The target is translation initiation factor IF-1 from Aster yellows witches'-broom phytoplasma: MSKNNLNETESKIEIEAKVVELLSNDKFKVELPNKKTIIAYVSGKIRINNIRILPGDKVRIELSPYYPTQARITYRFK

The starting binder is a nanobody: EVQLVESGGGLVQAGGSLRLSCVASGIDASVDMMAWYRQPPGNERDWVATIVFEKIHYADSVKGRFTVSRDNAKNTLYLQMNSLEPEDTATYYCWDILEDIWGQGTLVTVSS

Backbone model:
């Protein structure tokens, strides 16, 4: 398992989304630009930095092209 | 309720081209978040490409030869396949990521 894979930037998809609902400690429902929702999980970076995610927040989520239903929240705007 | 129908498959010689179509129908059908997969005979289904809004990613084996596009007005996803190789022989499927719905597949056979 390599953390520095070739094409790392091409292997990840970043989308801005809006948090709609807290489902559990690490699990959120977020609204995509097309108004549909998906489940997203907080990343380790969010946890380590003790960043709180609340309904209404704008977040960046990261999807894998291989497993695009496993979205991770990697950044909270403002 | 959402249905996907692929078409455009067929027999083609190595080096040739084909364009596959995937038409999404039903209430709330869209082609905003879609993927192409393929299943070679006797093998598991392999990822080909994913399109999420304006972002497109390809498997290394098809990069530079295959192009994904769509026509939102027709709810249609396309896969343009150029420089086809016998290893591209497979049944090609489109997948609606959010609805978790697959099409029936379209067979592409590439002969040498």
């Amino acid at each position: 398992m390599s953390k520095n894979n070739l094409n790392e930037t091409e292997s990840k998809i970043e989308i801005e989304a809006k948090v709609v609902e807290l489902l559990s400690n690490d699990k959120f429902k977020v609204e995509l630009p097309n108004k549909k929702t998906i489940i997203a999980y907080v990343s380790g970076k969010i946890r380590i930095n003790n960043i709180r995610i609340l309904p209404g927040d704008k977040v960046r989520i990261e999807l894998s092209p291989y497993y695009p239903t496993q979205a991770r929240i990697t950044y909270r705007f403002k | 309720e959402v249905q996907l129908v692929e078409s455009g498959g067929g027999l083609v010689q190595a080096g040739g081209s084909l364009r596959l179509s995937c038409v999404a129908s039903g209430i709330d059908a869209s082609v905003d978040m879609m993927a192409w997969y393929r299943q070679p005979p006797g093998n598991e289904r392999d990822w080909v490409a994913t399109i999420v809004f304006e972002k497109i990613h390809y498997a290394d084996s098809v990069k530079g030869r295959f192009t994904v596009s769509r026509d939102n007005a027709k709810n249609t996803l396309y896969l343009q396949m150029n420089s086809l190789e016998p290893e591209d022989t497979a049944t090609y499927y489109c997948w609606d990521i959010l609805e978790d719905i697959w099409g029936q597949g379209t067979l592409v056979t590439v002969s040498s």

The site combines hydrophobic strand residues of the target (Ile13, Ile15, Leu32, Ile38, Leu63) with Lys36 and the loops around Asn34 and Pro65 to Thr69. The nanobody meets it with all three CDR loops and framework residues Tyr37 and Trp47. Numbering runs sequentially along each chain, not by an antibody scheme. All structures and binding effects here are computed, not measured, and may be mistaken.

The first design makes the substitution H57W in CDR2, where histidine rests against target Ser11, Ile13 and Pro65. It comes out behind the starting nanobody in the prediction. Tryptophan keeps only the Ile13 contact, and binder Thr50 stops packing against target Pro65, suggesting that the ring is too bulky.

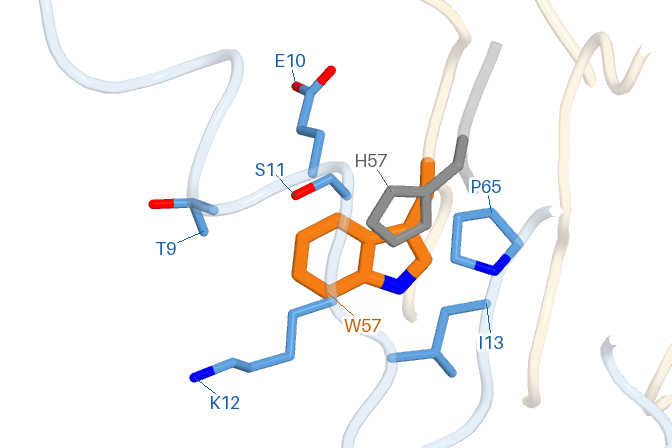
H57W near target Ser11, Ile13 and Pro65, with the old side chain gray, the new one orange and target residues blue. Dashes in these pictures mark polar contacts in a single prediction; the text counts only contacts that most of the models share.

Next come D28E and D32N in CDR1. Asp28 has a backbone hydrogen bond to target Lys36, and Asp32 hydrogen-bonds to target Asn34. The modelled interaction gets much weaker. No reliable pose emerges, so contacts cannot explain the loss.

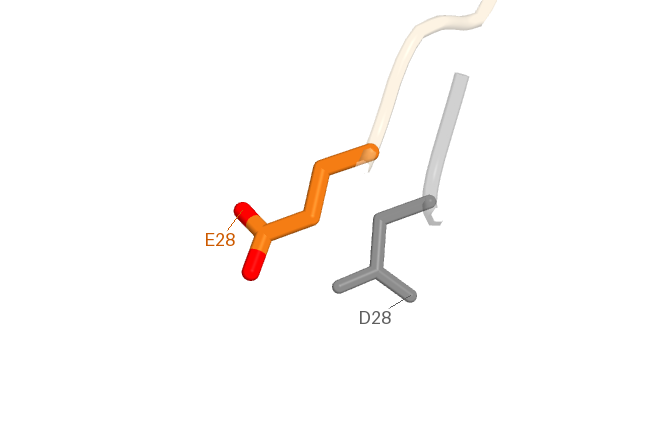
D28E, with no target residue close enough to draw.

H57L replaces the histidine beside target Ser11, Ile13 and Pro65 with leucine. The prediction is essentially level, and the starting nanobody remains the working design. Leucine holds Ser11 and Ile13 but not Pro65, so the histidine ring seems dispensable.

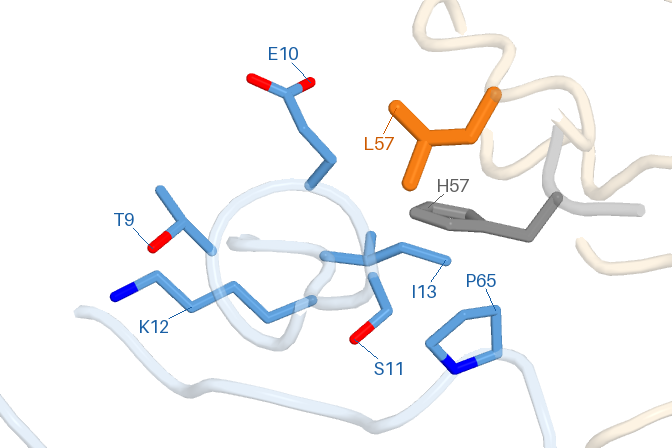
H57L beside target Ser11, Ile13 and Pro65.

S30I and F53Y alter a CDR1 serine that grazes target Lys36 and a CDR2 phenylalanine lying against target Ile15, Pro33 and Asn34. This design falls far behind in the prediction. It cannot be placed with confidence, and either substitution could be responsible.

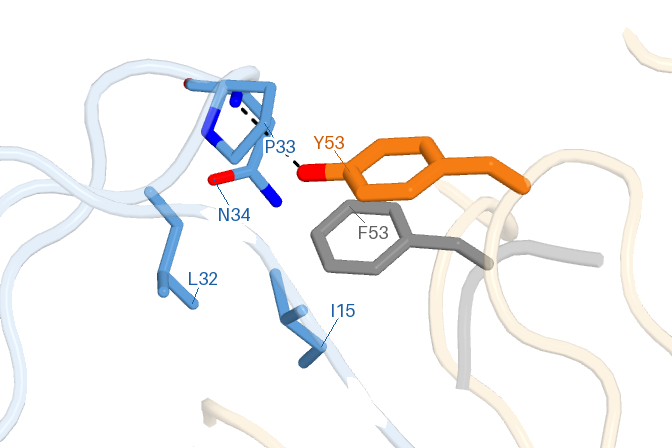
F53Y near target Ile15, Pro33 and Asn34.

S30K changes the same serine at the edge of target Lys36, while D32Y replaces the aspartate bonded to target Asn34. The modelled interaction weakens sharply. Repulsion between lysines or crowding by tyrosine is plausible, but there is no dependable structure to check.

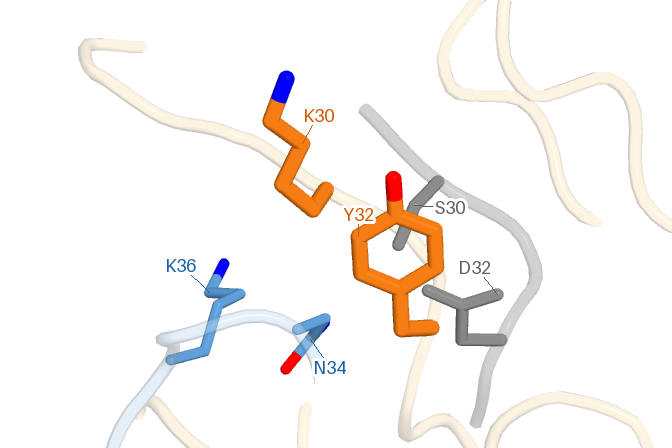
D32Y and S30K near target Asn34 and Lys36.

D28N removes the charge from the aspartate whose backbone bonds to target Lys36. Predicted binding stays about the same, and the substitution is not kept. The bond survives, as expected for a contact that does not use the side chain.

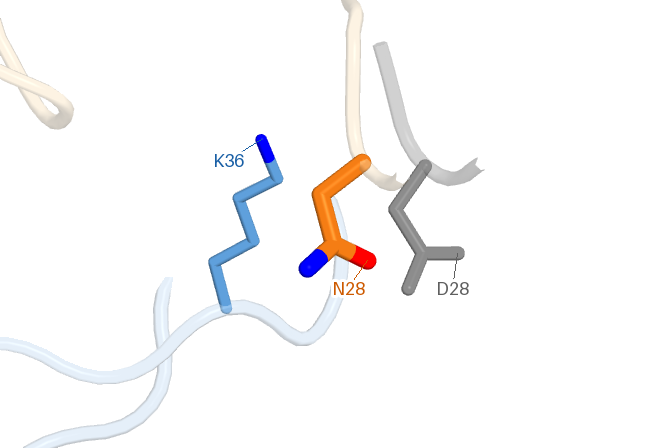
D28N beside target Lys36.

Another design pairs S30G, near target Lys36, with F53P, which removes the aromatic ring from target Ile15, Pro33 and Asn34. It comes out behind in the prediction, with an uncertain pose. Glycine loosens a backbone and proline restricts it, so either might distort its loop.

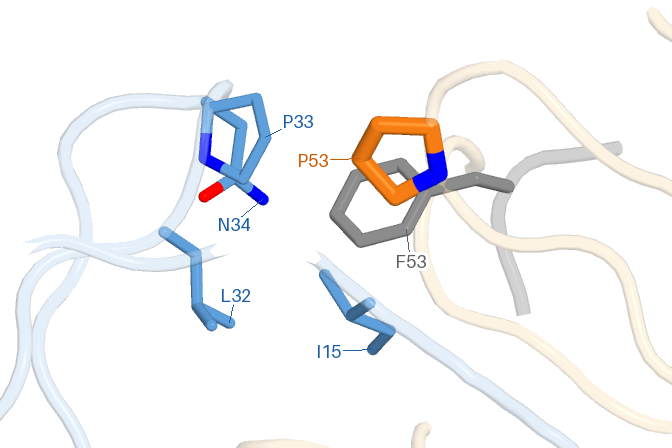
F53P near target Ile15, Pro33 and Asn34.

In CDR3, I97F and D100K replace an isoleucine touching target Pro68 and an aspartate with no lasting target contact. The modelled interaction gets stronger, and both substitutions enter the working design. Phe97 spans target Leu63 and Pro68, while Lys100 lies along target Thr69 and hydrogen-bonds to its backbone. Elsewhere, binder Thr50 trades target Pro65 for Ile13, binder His57 also leaves Pro65, and binder Tyr37 bonds to that proline's backbone. Wider hydrophobic coverage and the new polar anchor may both help, though this design cannot separate them.

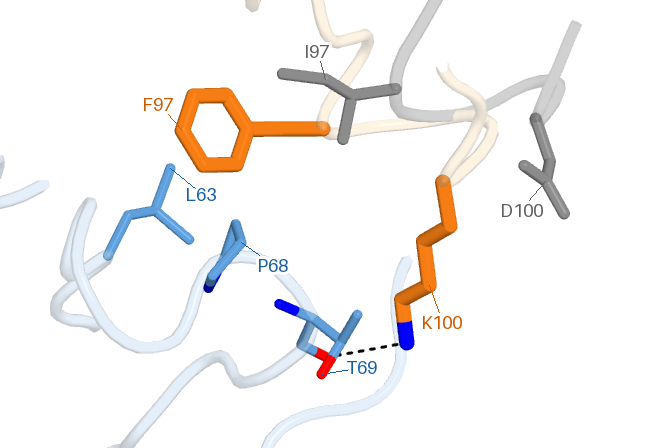
I97F and D100K with target Leu63, Pro68 and Thr69.

On this background, D32T changes the partner of target Asn34, and L98P changes a CDR3 leucine resting on target Lys36. The pair trails the working design in the prediction. Both contacts persist and binder Glu99 gains a salt bridge to Lys36, but binder Phe53 loses target Ile15. Proline may strain the loop, although the contacts leave the cause open.

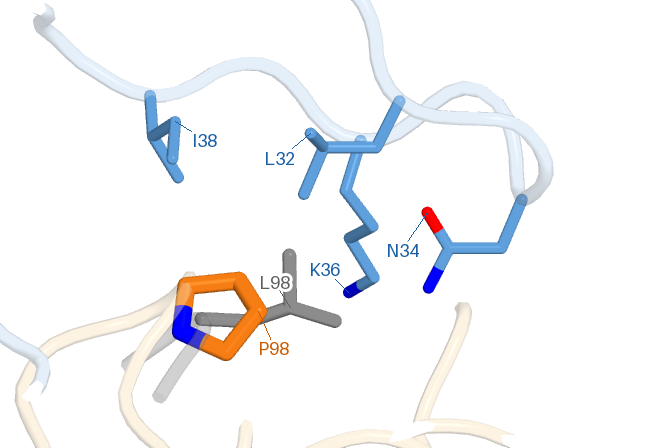
L98P among target Leu32, Asn34, Lys36 and Ile38.

D28N, at the backbone bond to target Lys36, is now combined with K100R, at the lysine that holds target Thr69. The modelled interaction gets weaker. Both hydrogen bonds remain, but arginine does not pack against Thr69. Since D28N alone was neutral earlier, the likelier cause is a poorer fit of arginine's broad, flat tip.

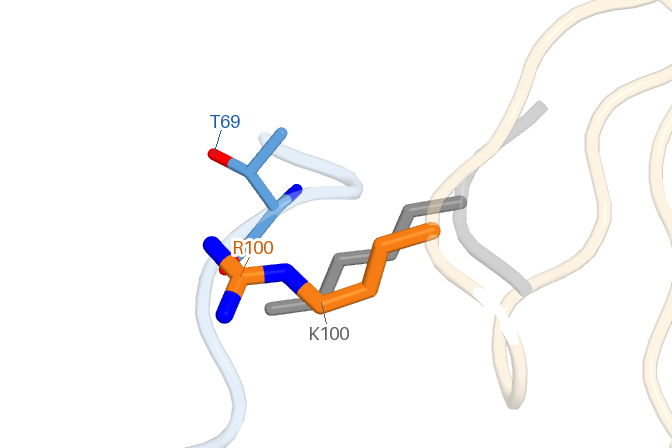
K100R beside target Thr69.

L98I swaps the leucine on target Lys36 for its isomer. This comes out ahead in the prediction and joins the working design. Ile98 touches target Leu32 and Ile38 as well as Lys36, and binder Met33 gains target Ile15. Branching closer to the backbone apparently fits this hydrophobic patch better, with no added size.

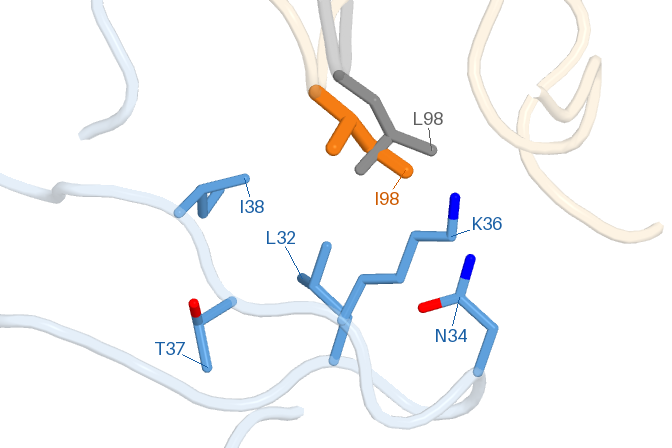
L98I among target Leu32, Lys36 and Ile38.

D32N neutralizes the aspartate bonded to target Asn34, and F97I restores isoleucine where phenylalanine covers target Leu63 and Pro68. The prediction puts this design far behind. Both new residues only brush their partners, and binder Tyr37, Trp95 and Trp102 lose contacts with target Pro68. The hold on both target loops seems to loosen, so neither substitution alone can be blamed.

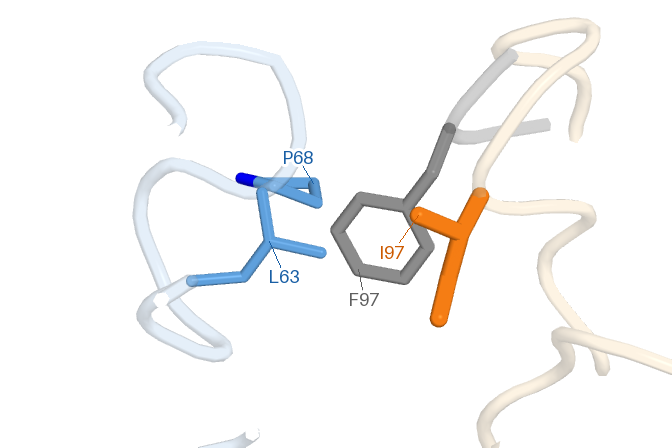
F97I near target Leu63 and Pro68.

F97L changes only the ring over target Leu63 and Pro68. The modelled interaction weakens. Leucine merely skims Leu63 and misses Pro68, and a salt bridge from binder Glu99 to target Lys36 does not compensate. Like isoleucine, leucine probably lacks the reach and flat face needed to cover both residues.

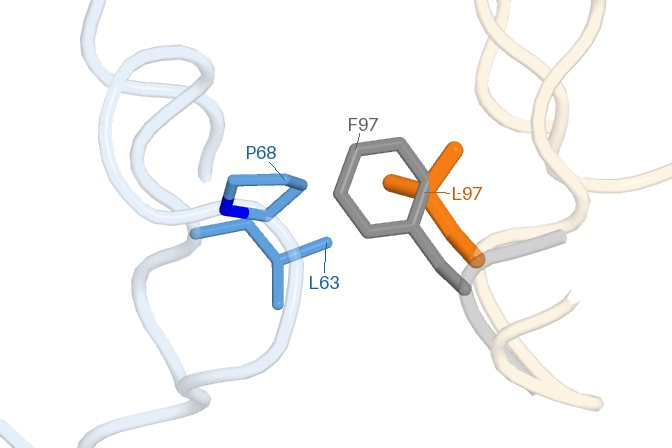
F97L near target Leu63 and Pro68.

S30Q lengthens the serine that grazes target Lys36, while I98Y replaces the isoleucine against target Leu32, Lys36 and Ile38. The result is a much weaker modelled interaction. Locally, Gln30 packs against Lys36, and Tyr98 keeps isoleucine's partners while adding a hydrogen bond to target Asn34. Farther away, however, binder Tyr37 and Lys55 lose their bonds to the backbones of target Pro65 and Glu14. The larger side chains may shift the whole nanobody, making local gains at a distant cost.

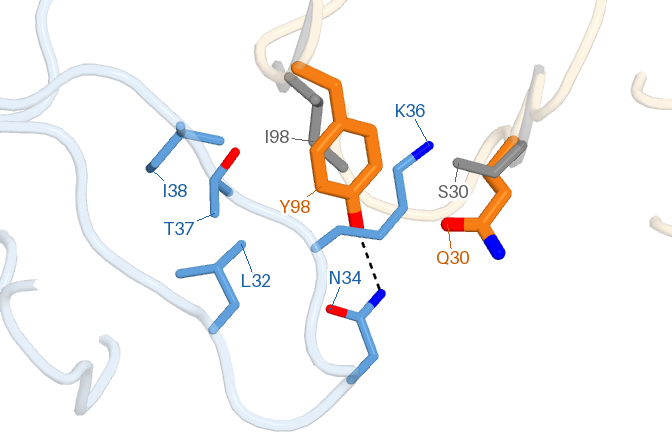
I98Y and S30Q with target Leu32, Asn34, Lys36 and Ile38.

M33E puts a charge in CDR1 where methionine contacts target Ile15 and Leu32. The design comes out behind in the prediction. Glutamate keeps Leu32 and bonds to target Asn34 but gives up Ile15, and framework contacts around target Pro65 rearrange. The hydrogen bond probably does not repay the cost of placing a carboxylate against a hydrophobic surface.

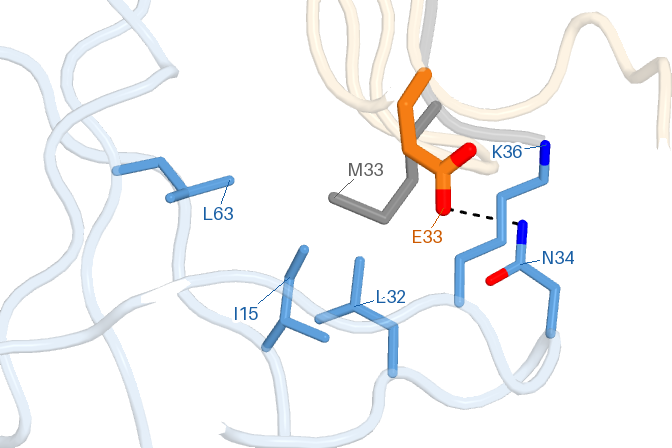
M33E near target Ile15, Leu32 and Asn34.

D28S shortens the residue whose backbone bonds to target Lys36, and F53H replaces the ring now lying on target Pro33 and Asn34. Predicted binding drops steeply, and no trustworthy pose is found. Every design that replaces Phe53 has lost ground, which hints that it matters, but each also carries a second substitution.

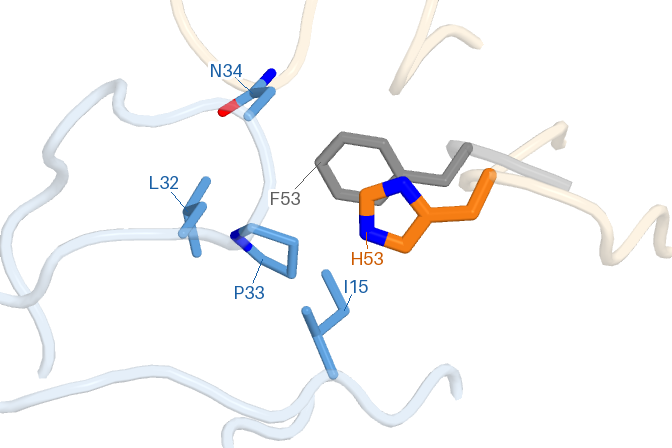
F53H near target Ile15, Pro33 and Asn34.

T50L and H57L place leucines at two CDR2 positions that both touch target Ile13. The modelled interaction gets much stronger, and both are kept. Leu50 bridges target Ile13 and Pro65, while Leu57 lies along target Ser11, Lys12 and Ile13. Binder Trp47 gains target Tyr66 and binder Val52 gains target Leu63, although Tyr37 and Trp102 of the binder lose some proline packing. The leucines likely give Ile13 a more continuous nonpolar cover. H57L alone was neutral on the starting background, which points to Leu50 or the pairing, but T50L is never tested alone.

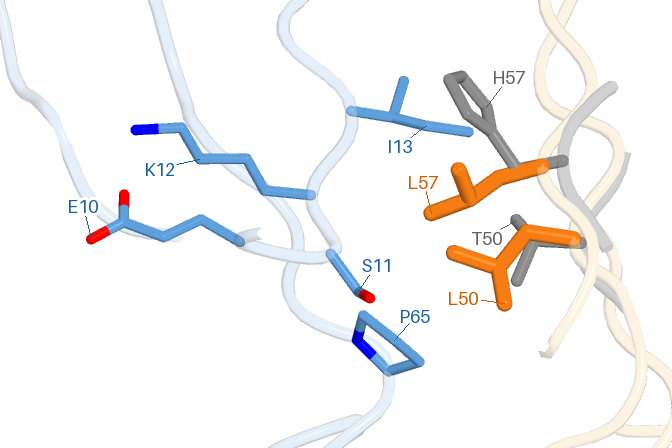
H57L and T50L with target Ser11, Lys12, Ile13 and Pro65.

The best design overall carries T50L, H57L, I97F, L98I and D100K. It has a confidently modelled interface and comes out far ahead of the start in the prediction.

Its sequence is: EVQLVESGGGLVQAGGSLRLSCVASGIDASVDMMAWYRQPPGNERDWVALIVFEKILYADSVKGRFTVSRDNAKNTLYLQMNSLEPEDTATYYCWDFIEKIWGQGTLVTVSS

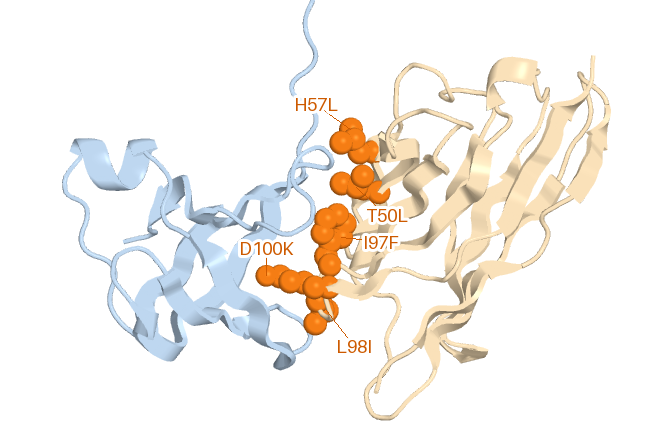
The final complex, with the target pale blue, the binder pale orange and the substituted side chains as orange spheres.

Against this target, the predictions favor hydrophobic side chains of closely matched shape. In CDR2, that means leucines together at 50 and 57 around target Ile13. In CDR3, it means phenylalanine at 97 across target Leu63 and Pro68, and isoleucine at 98 against target Leu32 and Ile38, with lysine apparently better than arginine at 100 beside target Thr69. They also favor keeping binder Met33 and, less certainly, Asp32 and Phe53, along with the bonds that binder Tyr37 and Lys55 make to the target backbone.

In the binder, they disfavor tryptophan at 57, glutamate at 33 and a smaller aliphatic residue at 97. Proline or tyrosine at 98 and substitutions at 30 also fare poorly, though only in paired designs. An added hydrogen bond or salt bridge is no assurance of stronger predicted binding when existing packing or backbone bonds are lost.